A binder for this site on the bacterial Activator of Hsp90 ATPase homologue 1/2-like C-terminal domain-containing protein faces a mixed chemical problem. The surface combines hydrophobic side chains, several acidic residues and a loop of small residues with accessible backbone. Covering nonpolar groups is generally favorable, but polar groups that lose their water need new partners. All structures and binding outcomes described here came from computation, and none was measured.

Target sequence: MPRTDTASRVITAPLDRVWDALVDPAALAVWLPPAGMTGRFERFDARPGGSYRLVLTYADASGAPGKATADSDIVEARFVDIVPGVRVVQAVDFVSDDPANAGTMTMTWQVTAVAAGTRVDIVATDVPDGITAEDHAEGLASSLANLAAHTER

Starting minibinder, 64 residues: MKKFMTEEELLKRIKIVIENLLAFLKFQGFFGSVSTETREEKIERFLDKMIEIIEEYLEERKKR

A model of the two together, with the target as the first chain:
Amino acid sequence: MPRTDTASRVITAPLDRVWDALVDPAALAVWLPPAGMTGRFERFDARPGGSYRLVLTYADASGAPGKATADSDIVEARFVDIVPGVRVVQAVDFVSDDPANAGTMTMTWQVTAVAAGTRVDIVATDVPDGITAEDHAEGLASSLANLAAHTER
Amino acid sequence: MKKFMTEEELLKRIKIVIENLLAFLKFQGFFGSVSTETREEKIERFLDKMIEIIEEYLEERKKR
């Protein structure tokens, strides 16, 4: 059975501010990376059929100026749909020799105006088996907390 | 003259590697596997980096 994981948070900020943070690459590069990493988009095309490529760089632990080898990880996603002020739908392709880590996950971010601000719902469908529900719930909650911290400033 | 790594520099570099490992663990939970390395291989690589930094420090102390 395909797995669906969800997360939700009410953010105390206006919907338009939260929405802008979901579709602006300058904002995404700041809040999307986990604390301790920095993000930079090599490509960002937020429209149906577009995609992004995000380079996540770890903090540099080398002792040599200008050398390093700060490790990076790459995240790519395709935009399936964007309904302004309502939702962003992304597809994330996982390529792996291990079938448990392969496939295409669909992730939907939806914003809804509520009395206390904006509710953000994340729904991830077709989640690869190699991502445990516990790890994914922690990761989704962490991303919502970063979004809240960025927008509630 | 080449400067040797101080104890303060050692501790700061080790702290950065630990913080990078923690960031990786949160990244893995959100983005899943976006790397050809397994979770275990990545953890080992961070541990190896810590060992390298410590060995560099100890080797420099021998040269004093």

Initially, the binder's first helix laid R13, I16 and N20 along the target loop from Y58 to S62. Farther along it, F27, F30 and F31 covered hydrophobic target residues, including L32, M37, V75 and W109. From the binder's second helix, K42 and R45 formed salt bridges with target D73 and D71, respectively.

The first candidate combined G29D and V34I, and predicted affinity was essentially unchanged, so the starting design remained the current lead. In the first helix, D29 packed against target I131, which glycine had only grazed, but brought its negative charge near target D135. The binder's loop residue 34 traded target I74 for E76.

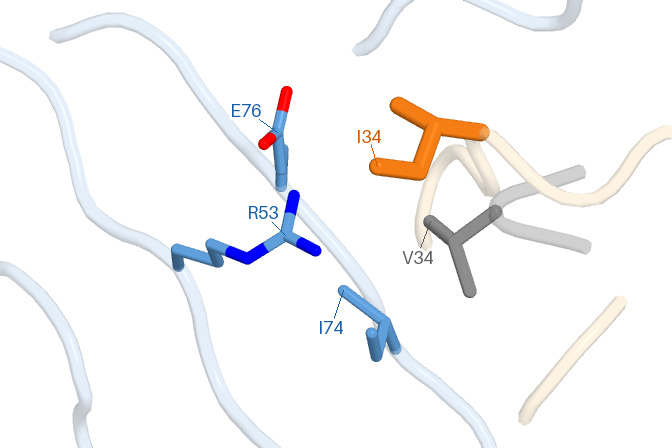
V34I near target I74 and E76, with the old binder overlaid on the new pose, the old side chain gray, the new one orange and target residues blue. Only one of the repeated predictions is pictured each time, with dashes for its possible hydrogen bonds; the description keeps to bonds found in a majority of the models.

With K26Q, in the first helix, predicted affinity increased, and this candidate became the current lead. Both side chains only brushed target G139 and S142, so direct contacts explained little. Elsewhere, binder F27 gained packing against target Y58, and binder V34 made a backbone hydrogen bond with target I74, suggesting an indirect benefit.

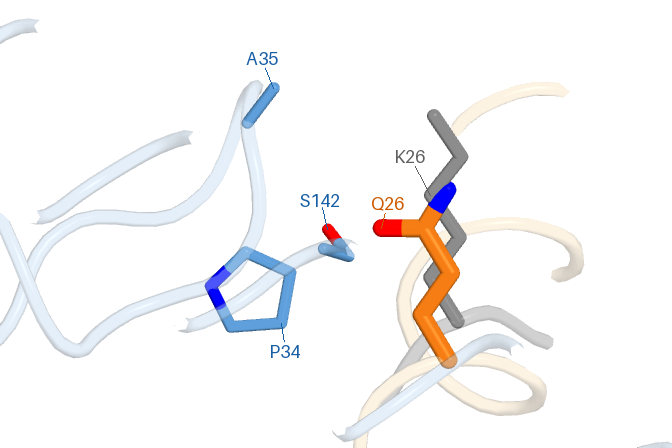
K26Q beside target P34, A35 and S142.

R45H left the modelled interaction about as strong and was set aside. In the current lead, R45 no longer had a steady partner. Histidine hydrogen-bonded to target D71, while binder K42 lost its packing against target Y58, perhaps an even trade.

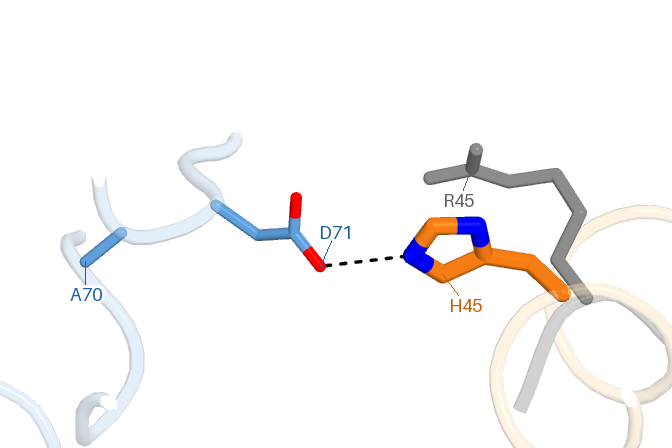
R45H beside target A70 and D71.

The N20F candidate was predicted to bind far worse. Asparagine had packed against target Y58 and A59 and hydrogen-bonded to the A59 backbone; with phenylalanine, the binder could not be placed reliably. A phenyl ring cannot supply that bond and may also have been too bulky.

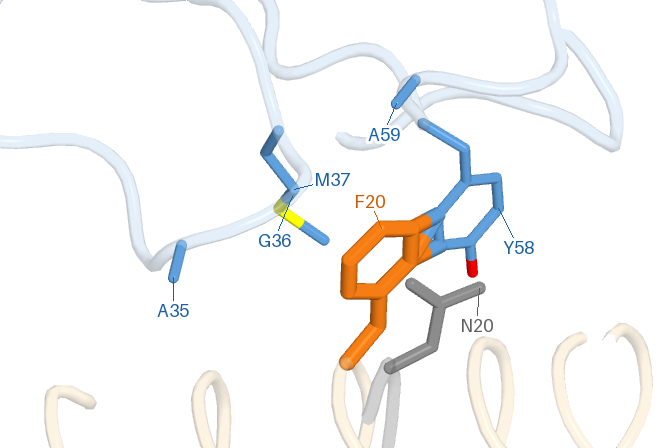
N20F with target M37, Y58 and A59.

Next came G29K with R64Q, and predicted affinity rose, so both joined the current lead. Glycine had made a backbone hydrogen bond to target H136, whereas lysine lay against target D135 and E138 and formed a salt bridge with E138. The binder's terminal residue 64 had no steady contact in either form. A positive charge beside an acidic helix was the likelier explanation, although this pair did not separate the mutations.

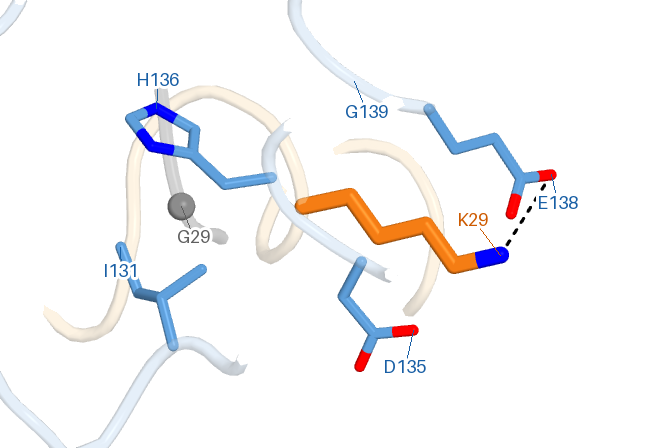
G29K with target D135, H136 and E138.

When I16T and K42N were combined, predicted affinity fell sharply. The binder shifted, and its residue 16 moved from target A59 and A61 to D60 and G63. N42 kept neither lysine's salt bridge with target D73 nor its packing against Y58, and binder R13 lost its hydrogen bonds to the target loop. Either mutation could have started the disruption.

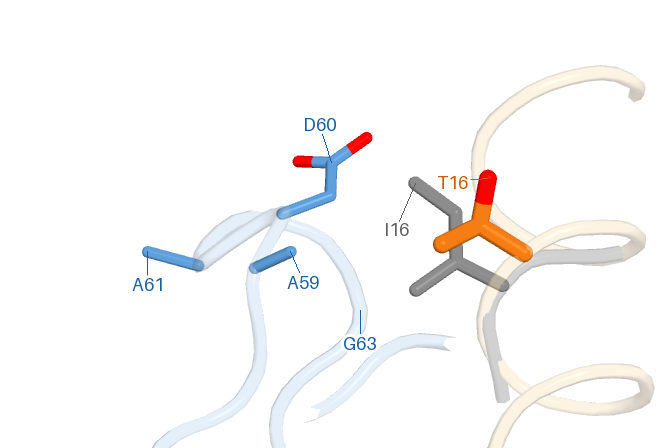
I16T beside target A59, D60, A61 and G63.

R13K with K42H gave a far poorer predicted binder. R13 had hydrogen-bonded to the backbone of target A61 and S62, and K42 had paired with target D73, but the candidate had no dependable pose to compare. Lysine preserves arginine's charge without its broad array of hydrogen-bond donors, and histidine is mostly neutral, so both changes were plausible causes.

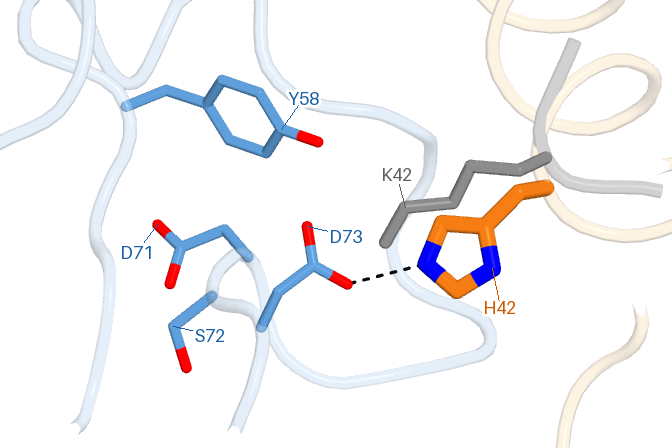
K42H near target Y58, D71 and D73.

The modelled interaction got weaker with K29I and K42G. I29 packed against target D135 and H136 but could not bridge to E138, and G42 gave up target Y58 and D73. New contacts, including a hydrogen bond from binder Q26 to target S142, apparently did not make up for losing both lysines.

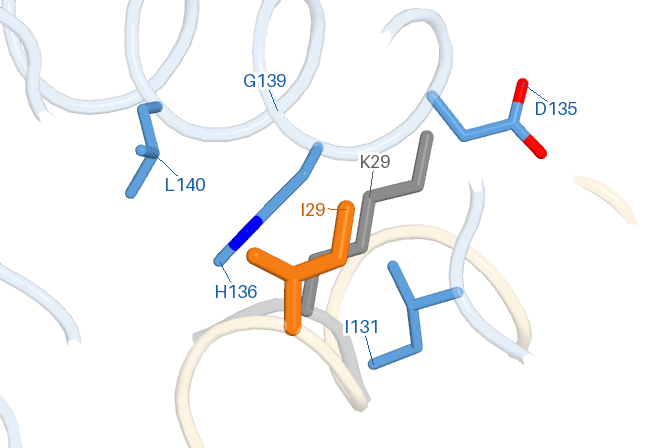
K29I near target D135 and H136, with the old binder overlaid on the new pose.

F27I made little difference to predicted affinity and was not kept. Isoleucine retained target M37 and L56, lost D73 and V75, and picked up P34. This hydrophobic patch did not seem to require an aromatic ring.

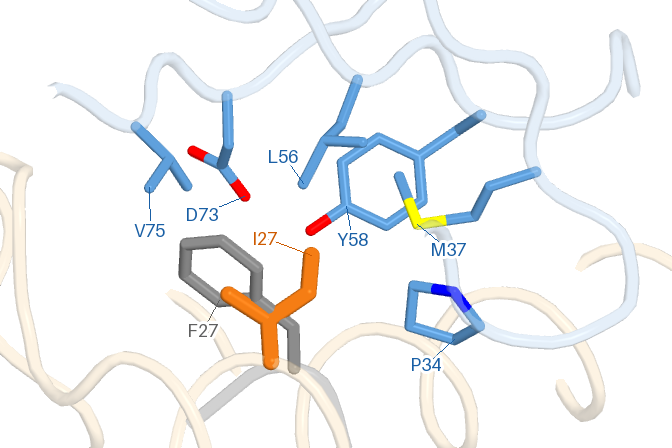
F27I among target P34, M37, L56 and V75.

S33N, in the binder's connecting loop, was predicted to bind better and entered the current lead. Serine and asparagine both only skimmed target F94, and binder F31 lost a contact with target L56. The contacts did not explain the gain.

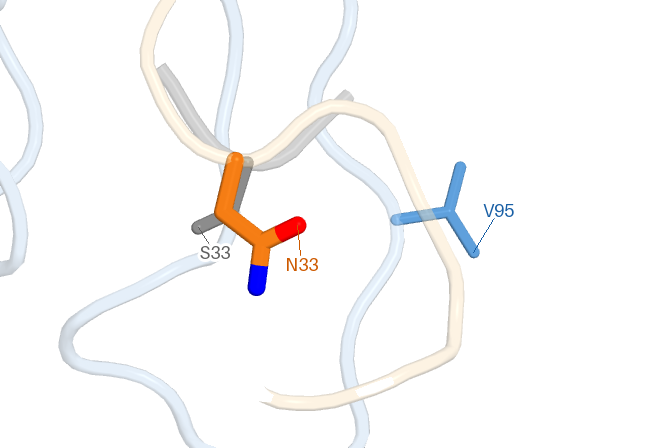
S33N near target V95.

With F27L, predicted affinity held steady, and the current lead kept phenylalanine. Leucine preserved packing against target M37, L56 and D73 while exchanging V75 for P34. Like isoleucine, it apparently offered enough nonpolar surface to stand in for the ring.

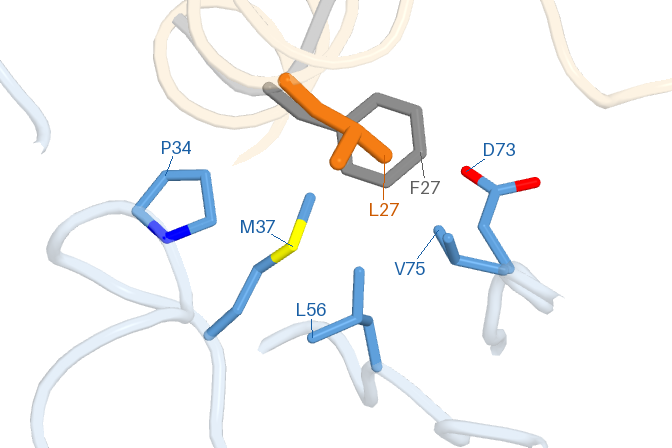
F27L among target P34, M37, L56 and D73.

F31W, at the end of the first helix, produced a comparable predicted binder and was not adopted. Tryptophan kept target L32 and V75 and also reached L54 and L56. Neighboring binder F30 lost its packing against target G139 but gained a backbone hydrogen bond to H136. There seemed to be room for a larger ring, but no net reward for it.

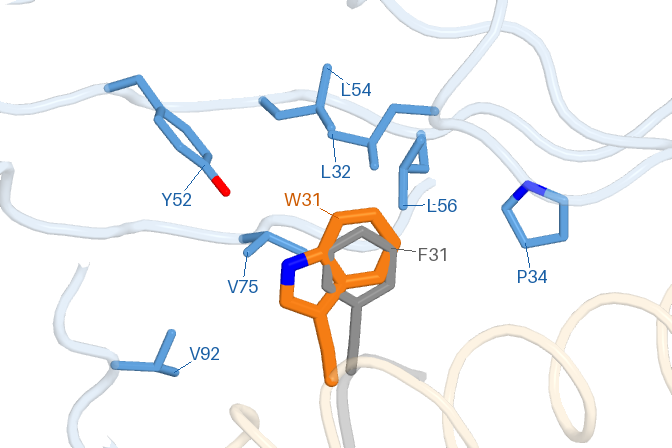
F31W among target L32, L54, L56 and V75.

Pairing F27L with K42R left predicted affinity about level, and neither was carried forward. Leucine packed as it had alone. Arginine maintained the salt bridge with target D73 and added a hydrogen bond to Y58, while binder R45 lost its bridge to target D71.

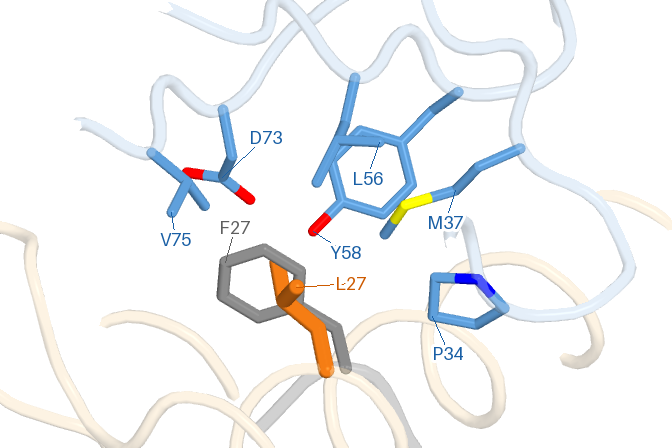
F27L in the paired candidate, with target M37, L56, Y58 and D73.

K42R alone was predicted to bind about as well as the current lead, which stayed in place. Either side chain bridged to target D73, suggesting that a positive charge within reach mattered more than its exact shape.

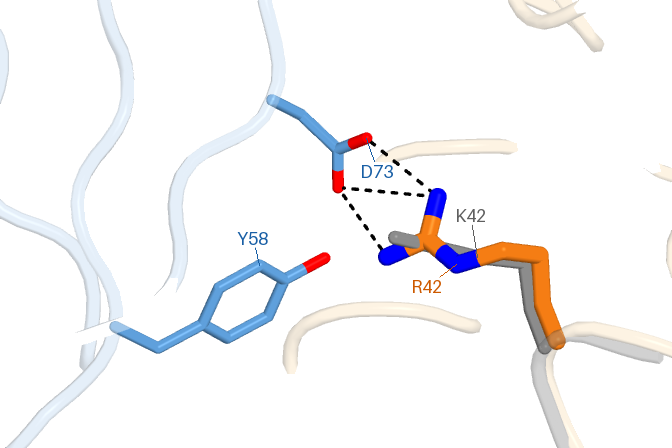
K42R beside target Y58 and D73.

After I16Y and I53R, the modelled interaction got much weaker. Tyrosine kept target A59 and A61, adding D60 and a hydrogen bond to the A59 backbone. In the second helix, I53 had grazed target A61, and R53 found no steady partner. Meanwhile, binder R13 lost its hydrogen bonds to target A61 and S62. The bulky tyrosine may have disturbed them, though I53R could not be excluded.

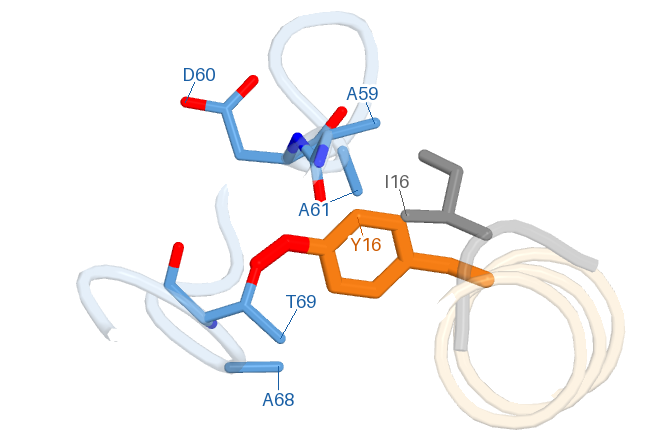
I16Y beside target A59, D60 and A61.

R13L decreased predicted affinity greatly. Leucine's side chain could not replace arginine's hydrogen bonds to the backbone of target A61 and S62, and no reliable pose emerged. This single mutation isolated the importance of R13, which the earlier pairs had only suggested.

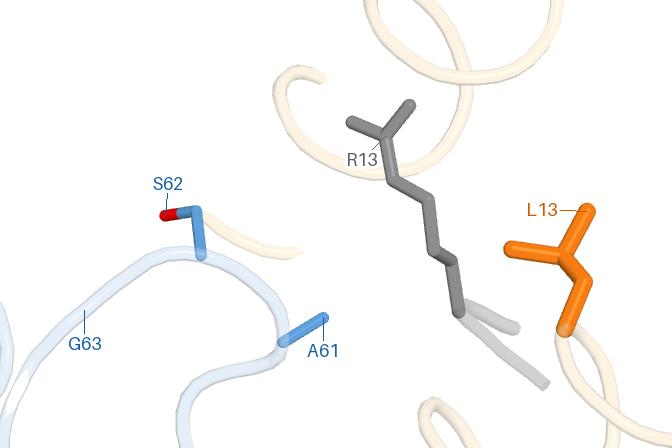
R13L beside target A61, S62 and G63.

K29H made a poorer predicted binder. Histidine rested against target I131, giving up lysine's packing with D135 and E138 and the E138 salt bridge. Because nothing else was mutated, this supported the inference that lysine's reach and charge suited the acidic helix.

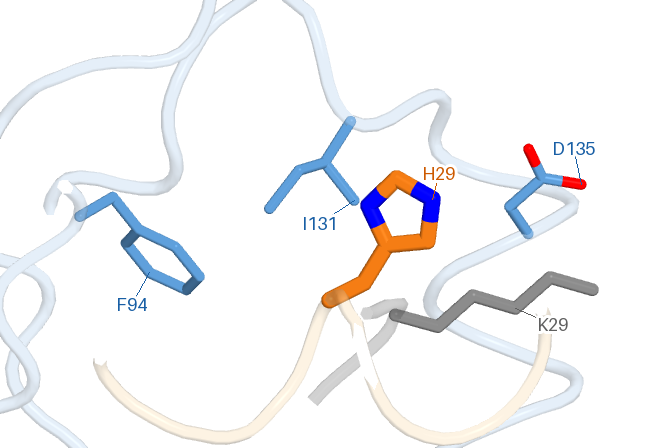
K29H near target F94, I131 and D135, with the old binder overlaid on the new pose.

With F24A, in the first helix, predicted affinity fell. Alanine still touched target Y58, but binder F27 lost target M37 and D73, and binder E37 came near the like charge of target D73. The larger ring may have helped keep the surrounding interface in position.

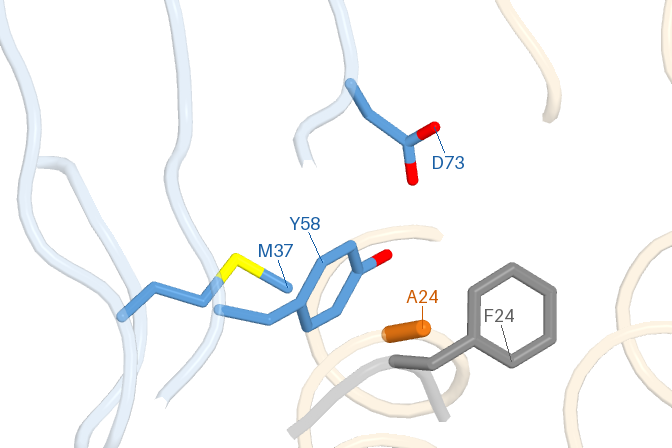
F24A near target M37, Y58 and D73.

The best design overall carried K26Q, G29K, S33N and R64Q. It had a confidently modelled interface and was predicted to bind far better than the start.

Final sequence: MKKFMTEEELLKRIKIVIENLLAFLQFQKFFGNVSTETREEKIERFLDKMIEIIEEYLEERKKQ

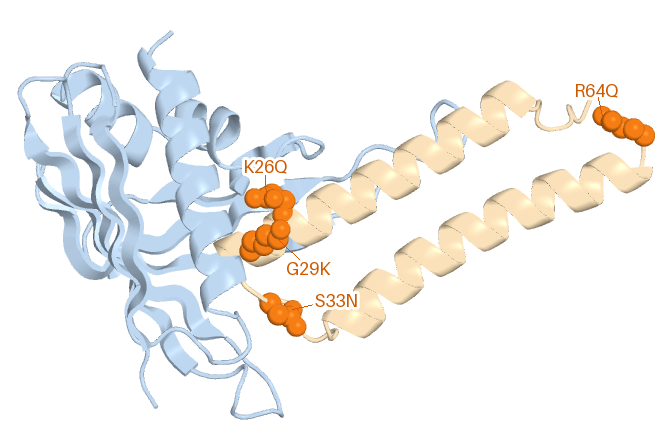
The final complex, with the target pale blue, the binder pale orange and side chains that differ from the start as orange spheres.

Along the target's Y58 to G63 loop, the predictions favored a binder that hydrogen-bonded to backbone through R13 and N20, with I16 and F24 packing alongside. They disfavored leucine at 13, phenylalanine at 20 and alanine at 24. Threonine and tyrosine at 16 also fared badly, though only paired mutations tested them.

Over the hydrophobic patch, the favored binder had sizeable nonpolar side chains at 27, 30 and 31. Position 27 accepted phenylalanine, leucine or isoleucine, and 31 accepted phenylalanine or tryptophan, while the extensively packed F30 was never varied. Glutamine at binder position 26 and asparagine at 33 were preferred for less clear reasons.

Opposite the target's acids, the predictions favored long, positive binder side chains: lysine at 29 for target E138, and lysine or arginine at 42 for target D73. Every candidate lacking that charge at 42 was predicted to bind worse, although each carried a second mutation. Overall, they favored preserving these salt bridges and the hydrogen bonds to the target loop over adding bulk.